# A nanobody against an Acetobacteraceae TUDOR domain protein

The target is the hypervirulence associated protein TUDOR domain-containing protein from Acetobacteraceae.

Target sequence, possibly a single domain of the protein: MPSQTFQIGDIVSWNSEAGYVSGRIRAIHTEPFLVNGYQHHATSEHPQYEIESLKTSHIAFHKGTALTLVE

Starting nanobody, numbered sequentially rather than by an antibody scheme: QLQLQESGPGLVKPSETLSLTCTVSGGSVSAGDSLWGWIRQPPGKGLEWIGHIIHGELTIYNPSLENRVTISVDTSKNQFSLKLSSVTAADTAVYYCARGRFIPGQRAEYDVRGQGTLVTVSS

Predicted structure:
Amino acid sequence: MPSQTFQIGDIVSWNSEAGYVSGRIRAIHTEPFLVNGYQHHATSEHPQYEIESLKTSHIAFHKGTALTLVE
Amino acid sequence: QLQLQESGPGLVKPSETLSLTCTVSGGSVSAGDSLWGWIRQPPGKGLEWIGHIIHGELTIYNPSLENRVTISVDTSKNQFSLKLSSVTAADTAVYYCARGRFIPGQRAEYDVRGQGTLVTVSS
């Protein structure tokens, strides 16, 4: 199955512990980075997407394989 | 099995609001893994996406129409609706309601569509 490439500004949805939620991609991480002392292992081949929840102010980080592009 | 049926007036005067309802049967408009949308096809042209609603509250509209479009859900009637304000002859089209599913790692695509209803904008 071909996987979708995501861009800054895309609206995406994913299945969280609280059910399906949506957010807007605000950054794409292609190299390792720190969030509150925890290292996230992004690469160019396996980027991680920084997403601001549309319903809350929370920031989430997900691989593209967890996200559905909804616009 | 999920079915969608459009309803509403087939004739709308210029400058007025086009209003359509989609009745969902064999499923719930409240399903958390779904988006509910509207598309249209003007005579002799291709399909044009209007917008969709997610989680009963998050609306995403085609930028060319967004100032005139409202999509909403009525969970008590298992329906969602389209209002398109300030219509002109350019808004004459067959209007379809549609459902899409979230597919991890992919773009959501509509997998069920209604039969369509022709709306003519004319004096």
């Amino acid at each position: 199955m071909p996987s979708q490439t995501f861009q800054i500004g895309d609206i995406v949805s994913w299945n969280s512990e609280a059910g399906y939620v949506s957010g807007r991609i605000r950054a794409i991480h292609t190299e390792p980075f720190l969030v509150n002392g925890y290292q996230h292992h992004a690469t160019s081949e396996h980027p991680q997407y920084e997403i601001e929840s549309l319903k809350t102010s929370h920031i989430a980080f997900h691989k593209g394989t967890a996200l559905t592009l909804v616009e | 099995q999920l079915q969608l049926q459009e309803s509403g007036p087939g004739l709308v005067k210029p400058s007025e609001t086009l209003s359509l309802t989609c009745t969902v049967s064999g499923g719930s408009v409240s399903a958390g893994d779904s988006l509910w949308g509207w598309i249209r096809q003007p005579p002799g042209k291709g399909l044009e996406w209007i917008g969709h609603i997610i989680h009963g509250e998050l609306t995403i509209y085609n930028p060319s129409l967004e100032n005139r479009v409202t999509i909403s859900v009525d969970t008590s009637k298992n329906q969602f609706s389209l209002k398109l304000s300030s219509v002109t002859a350019a808004d004459t089209a067959v209007y379809y309601c549609a459902r899409g599913r979230f597919i991890p790692g992919q773009r959501a695509e509509y997998d069920v569509r209604g039969q369509g209803t022709l709306v003519t904008v004319s004096s």

All structures and binding outcomes described here are computational predictions, and none comes from an assay.

## The CDR3 loop and position 57 in CDR2

The first variant combines G105H and Q106S in the binder's CDR3, and it scores far below the starting sequence. In the starting complex both positions work through their main chain: Gly105 hydrogen-bonds to the backbone of target Gln4 and Leu67, and Gln106 to that of target Leu69. The variant cannot be placed on the target with confidence. Glycine allows a close approach and backbone angles that histidine may not, although the effects of the two mutations cannot be separated here.

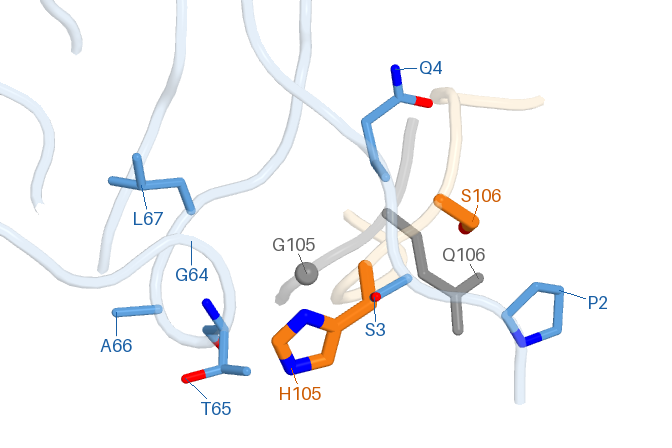
G105H and Q106S are overlaid on the earlier pose near target Gln4, Thr65 and Leu67, with old side chains in gray, new ones in orange and target residues in blue. Dashes in these pictures mark polar contacts in a single prediction; the text goes by what most predictions agree on, which may be fewer bonds.

Pairing E57D in CDR2 with P104L in CDR3 also comes out far behind in the prediction. In the parent sequence, meaning the best design so far, Glu57 forms a salt bridge with target Lys55, and Pro104 rests against Ala66 in a short helical stretch of the target. No reliable binding arrangement emerges for the variant. The shorter aspartate may struggle to reach the lysine, or the loop may lose a shape that proline imposes.

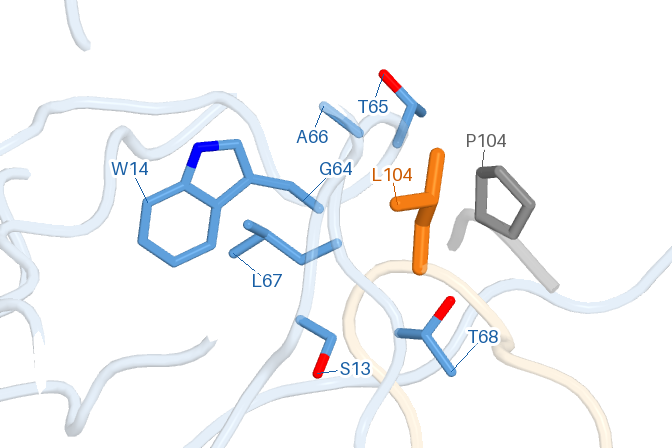
P104L is overlaid on the earlier pose, with target Thr65, Ala66, Leu67 and Thr68.

With R107Y alone, the design scores far below the parent sequence. Arg107 in CDR3 lies against target Leu69, and the tyrosine variant has no well-defined pose. Arginine can offer its hydrocarbon stem to a leucine while turning its charged tip toward water, an arrangement that a rigid aromatic ring may be unable to copy.

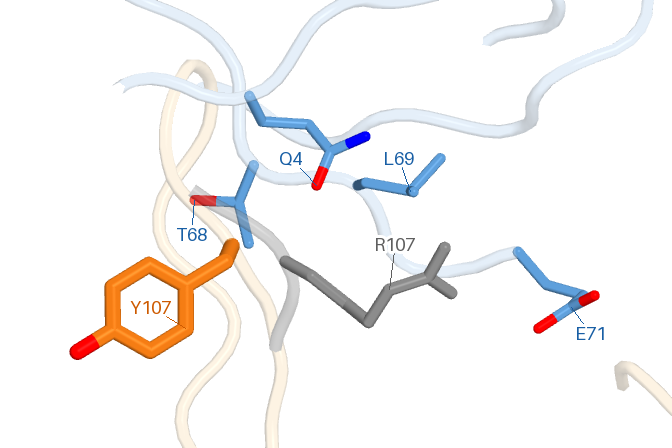
R107Y is superimposed on the earlier pose beside target Gln4, Thr68, Leu69 and Glu71.

F102T and R107H together leave the design far behind in the prediction. The parent's Phe102 spreads across target Ser13, Tyr20, Thr68 and Val70, while Arg107 meets target Leu69. The variant's position on the target is uncertain. Both replacements are smaller than the originals, so lost packing is plausible at either site.

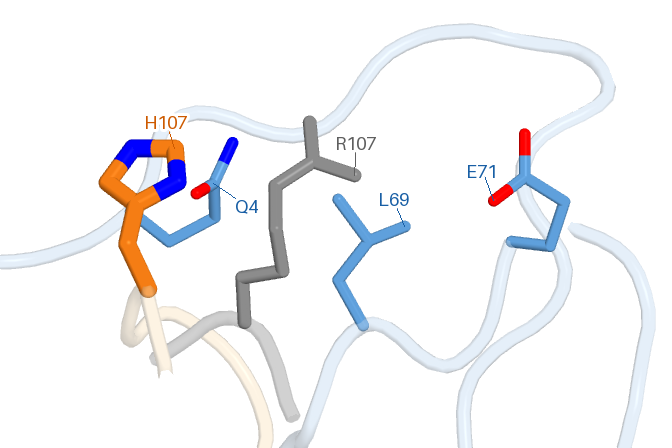
R107H is overlaid on the earlier pose, with target Gln4, Leu69 and Glu71.

A variant carrying F102L and I103K scores above the parent sequence. Leu102 keeps the contacts with target Ser13, Tyr20 and Thr68 but gives up the one with Val70. Lys103 makes a main-chain hydrogen bond to target Thr68, just as isoleucine does. Leucine may fit the patch more comfortably, or lysine may better suit a position with no evident side-chain packing, but the contacts do not show which matters. Both mutations are carried forward.

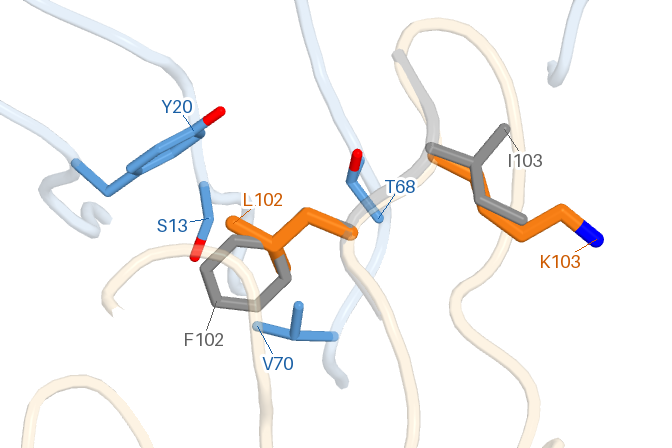
F102L and I103K are shown with target Ser13, Tyr20, Thr68 and Val70.

On this new parent, P104D comes out far behind in the prediction. The packing of Pro104 against target Ala66 gives way to a complex too uncertain to interpret. Aspartate would bring a charge next to a methyl group and release the ring's constraint on the backbone. Since the earlier variant containing the nonpolar Leu104 also fares poorly, loop shape is a plausible common factor.

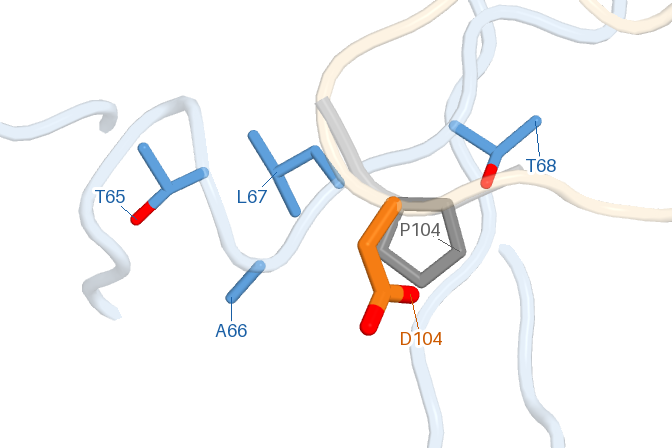
P104D is shown beside target Thr65, Ala66, Leu67 and Thr68.

## CDR2 and the middle of CDR3

E57W comes out ahead in the prediction. The salt bridge from binder Glu57 to target Lys55 disappears, and Trp57 instead lies against both Leu54 and Lys55 of the target. A lysine has a long nonpolar stem as well as a charge, and with the neighbouring leucine it offers a surface suited to an indole ring. Covering that surface may be worth more than an ion pair that competes with water. Trp57 joins the parent sequence.

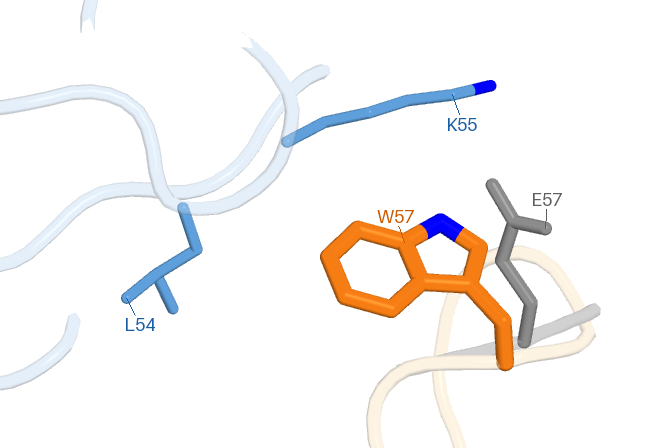
E57W is shown with target Leu54 and Lys55.

The combination of L58I and G105S scores far below the parent sequence. Binder Leu58 touches target Leu54, and the main chain of Gly105 now bonds to the backbone of target Thr65 as well as Gln4 and Leu67. The variant yields no trustworthy docking. Even a small side chain at 105 could disturb this close approach, though branching nearer the backbone at 58 could also be responsible.

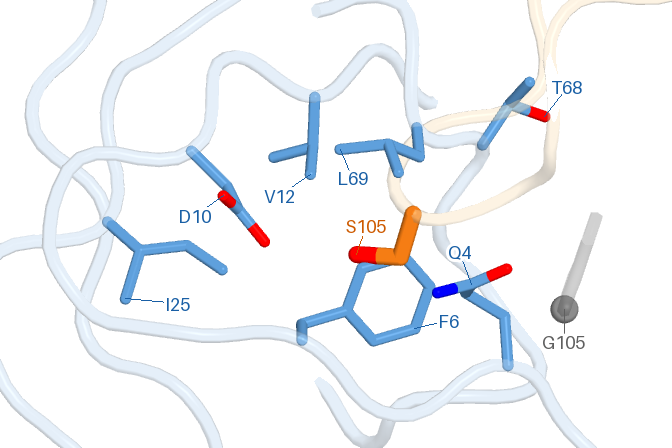
G105S is overlaid on the earlier pose near target Gln4, Phe6, Thr68 and Leu69.

I60F, in CDR2, scores about level with the parent sequence. Ile60 contacts target Ile11, Val70 and Glu71, whereas Phe60 reaches only Ile11 and Glu71. The broader ring may make up for the missing valine contact, which suggests some latitude in the shape of this hydrophobic residue. Ile60 is retained.

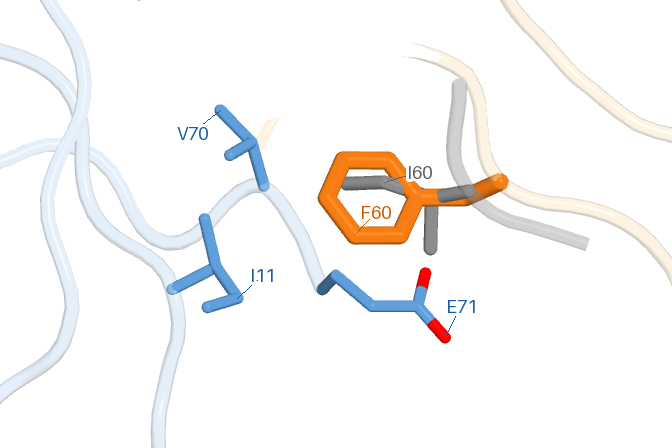
I60F is shown with target Ile11, Val70 and Glu71.

Introducing L58Y with R107Y puts the design far behind in the prediction. The original residues each lean on a target leucine, Leu58 on Leu54 and Arg107 on Leu69, and the double tyrosine variant finds no convincing pose. R107Y is already costly alone in the starting sequence, so this result says little about tyrosine at 58.

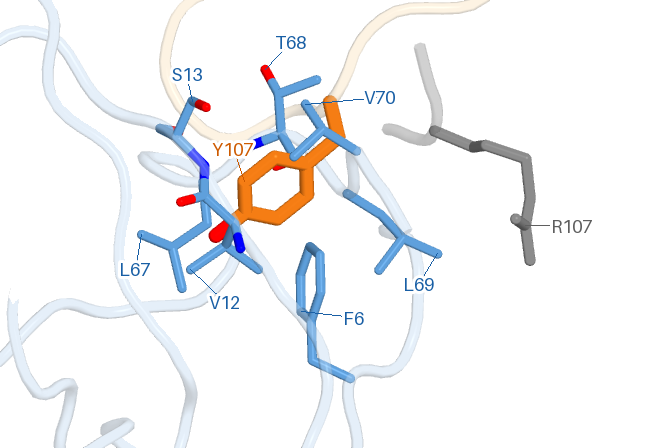
R107Y is superimposed on the earlier pose near target Leu67, Thr68, Leu69 and Val70.

L58I paired with G105T likewise scores far below the parent sequence. Without a dependable model, neither the packing of position 58 on target Leu54 nor the backbone bonds of position 105 can be followed into the variant. Threonine is branched and conformationally restricted, making it an unlikely substitute for glycine. However, this variant shares L58I with the Ser105 variant, so neither isolates the cause.

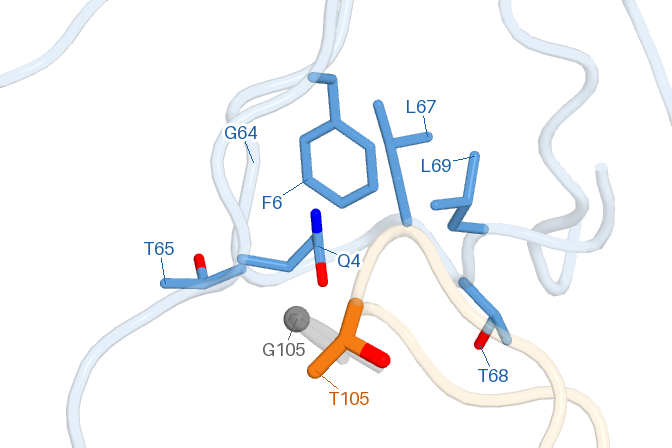
G105T is overlaid on the earlier pose, with target Gln4, Gly64, Thr65 and Leu67.

With I54L in the binder's CDR2, the design scores above the parent sequence. Both isoleucine and leucine sit against target Val70, so the contacts alone do not explain the gain. Moving the branch one carbon outward preserves size and hydrophobicity, and may let the side chain settle more easily against the valine. The mutation is carried forward.

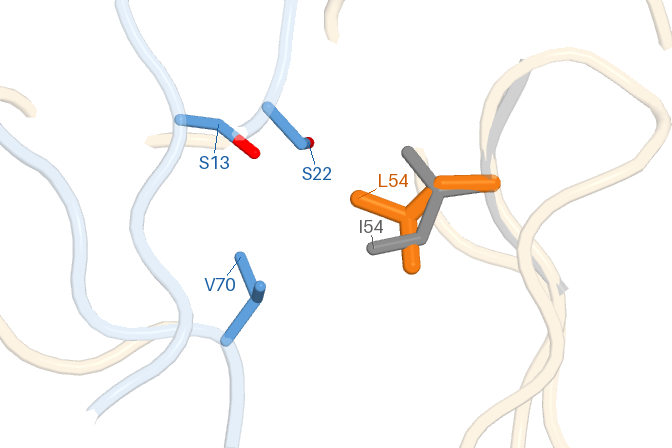
Binder mutation I54L is shown with target Ser13, Ser22 and Val70.

## CDR3 along the target's C-terminal segment

G105K on its own comes out far behind in the prediction. Gly105 bonds to the backbone of target Gln4, Thr65 and Leu67. Lys105 keeps the bond to Leu67 and packs against Thr65, but the bonds to Gln4 and Thr65 are lost. This variant isolates position 105, and it suggests that making room for a side chain costs backbone pairing that the added packing cannot repay.

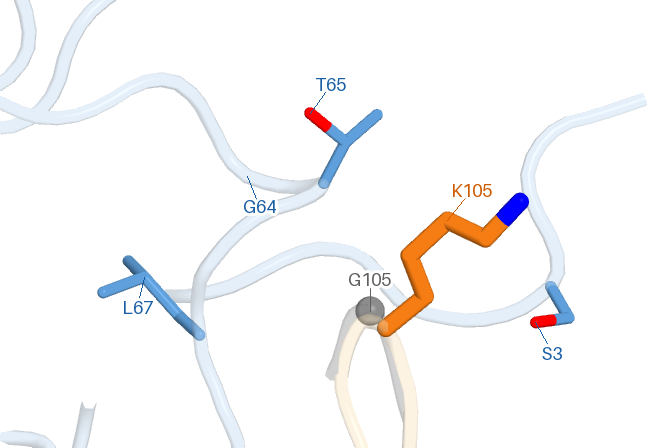
G105K is shown with target Ser3, Gly64, Thr65 and Leu67.

R107Y, now applied to the current parent sequence, again scores far below it. Arg107 still lies on target Leu69 in the parent, and again the variant cannot be positioned reliably. The mutations gained elsewhere evidently do not compensate for tyrosine here.

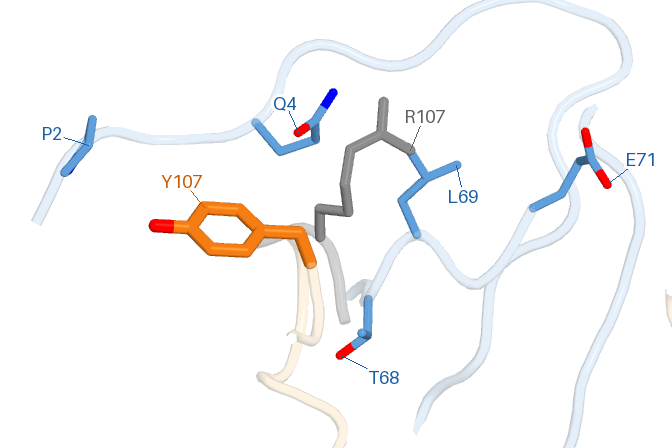
R107Y is overlaid on the earlier pose near target Pro2, Gln4, Leu69 and Glu71.

K103N leaves the prediction essentially unchanged. Asparagine preserves the hydrogen bond from the binder's main chain to target Thr68, an interaction that needs no particular side-chain group. The positive charge therefore appears dispensable, although Lys103 stays in the parent sequence.

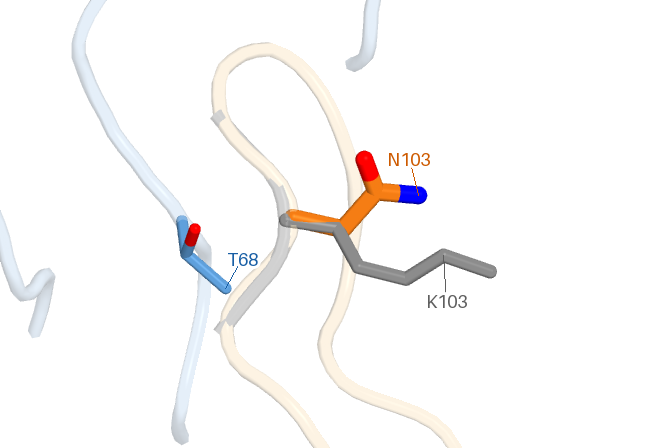
K103N is shown beside target Thr68.

At the adjacent position, L102I comes out about even with the parent sequence. Ile102 touches target Ser13, Tyr20 and Thr68 as leucine does, and binder Gln106 gains a main-chain hydrogen bond to the backbone of target Leu67. That extra bond brings no clear predicted advantage. The patch seems to accept either aliphatic shape, and Leu102 is kept.

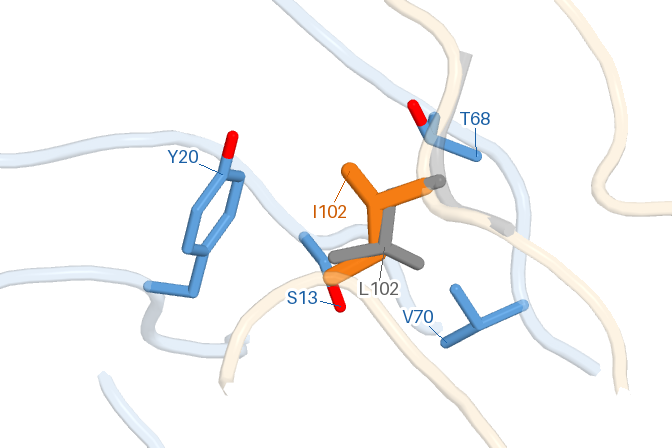
L102I is shown with target Ser13, Tyr20, Thr68 and Val70.

## CDR1 and CDR3 around target Thr68 to Val70

The CDR1 mutation L35R scores far below the parent sequence. Leu35 helps surround target Val70, along with binder Leu54 and Ile60, and the arginine variant has no credible bound pose. A long, charged side chain probably fits poorly in this nonpolar cluster, where it would have to shed water without an obvious partner.

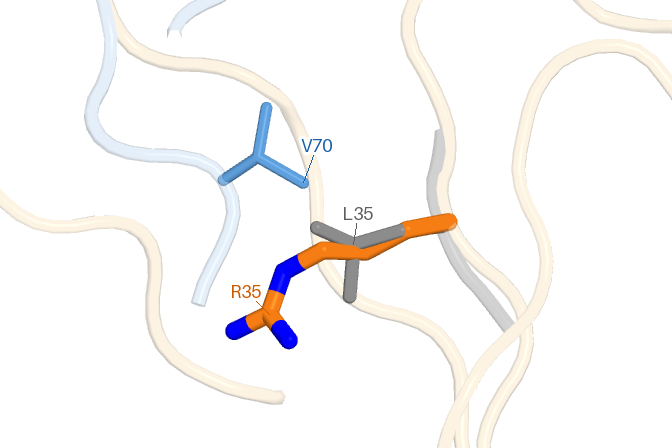
L35R is shown with target Val70.

A108T, in CDR3, comes out behind in the prediction. Thr108 keeps alanine's main-chain hydrogen bond with target Leu69 and adds one from its hydroxyl to the same residue's backbone. These contacts do not account for the decline. The cost of dehydrating the hydroxyl or accommodating a branched residue may exceed the value of the new bond.

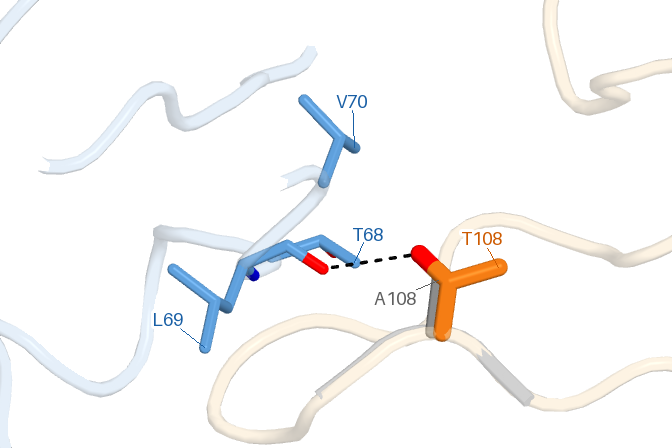
A108T is shown with target Thr68, Leu69 and Val70.

L102K drops the design far below the parent sequence in the prediction. Leu102 covers target Ser13, Tyr20 and Thr68, whereas the lysine variant cannot be docked with any certainty. Phenylalanine, leucine and isoleucine all support a modelled complex, so the likely difficulty is a charge on a surface better covered by a nonpolar group.

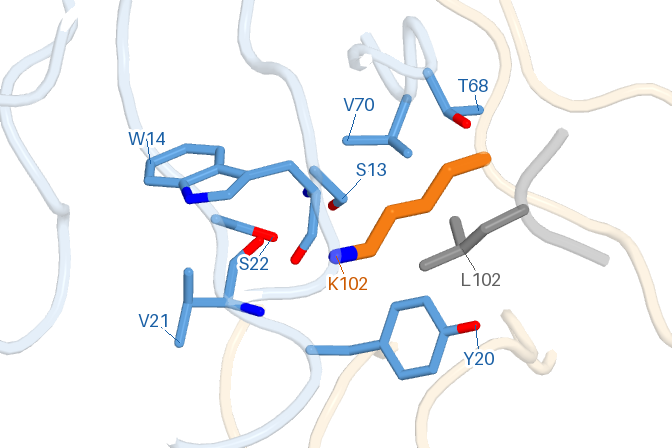
L102K is overlaid on the earlier pose near target Ser13, Tyr20, Thr68 and Val70.

## The whole interface

The best design carries I54L, E57W, F102L and I103K. It comes out far ahead of the starting nanobody in the prediction, and its interface is modelled with moderate confidence.

Final sequence: QLQLQESGPGLVKPSETLSLTCTVSGGSVSAGDSLWGWIRQPPGKGLEWIGHILHGWLTIYNPSLENRVTISVDTSKNQFSLKLSSVTAADTAVYYCARGRLKPGQRAEYDVRGQGTLVTVSS

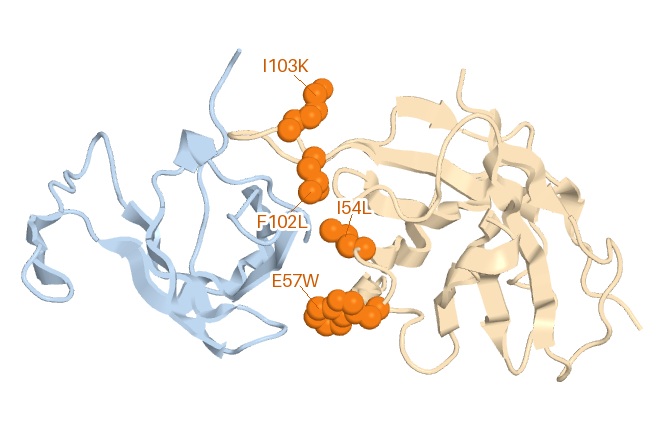
The final complex is shown with the target in pale blue, the binder in pale orange and the side chains changed by I54L, E57W, F102L and I103K as orange spheres.

The predictions favor a binder whose CDR3 main chain hydrogen-bonds to target Gln4 and the segment from Thr65 to Leu69. Pro104, Gly105 and a small Ala108 appear to support that arrangement, with Gln106 contributing its backbone and Arg107 lying against target Leu69. Binder position 102 is best served by a hydrophobic residue such as leucine or isoleucine, while 103 accepts either lysine or asparagine.

Beside this backbone pairing, the predictions favor nonpolar packing. Binder Leu35, Leu54 and Ile60 gather around target Val70, with phenylalanine tolerated at 60, and binder Trp57 and Leu58 cover the target's Leu54–Lys55 loop. Binder Asp33, His52 and His55 also make modelled contacts, but no variant tests them.

The changes to avoid, on these predictions, are replacing Gly105, placing tyrosine at 107 or threonine at 108, and introducing charge through arginine at 35, lysine at 102 or aspartate at 104. On this surface, an added hydrogen bond does not by itself improve predicted binding.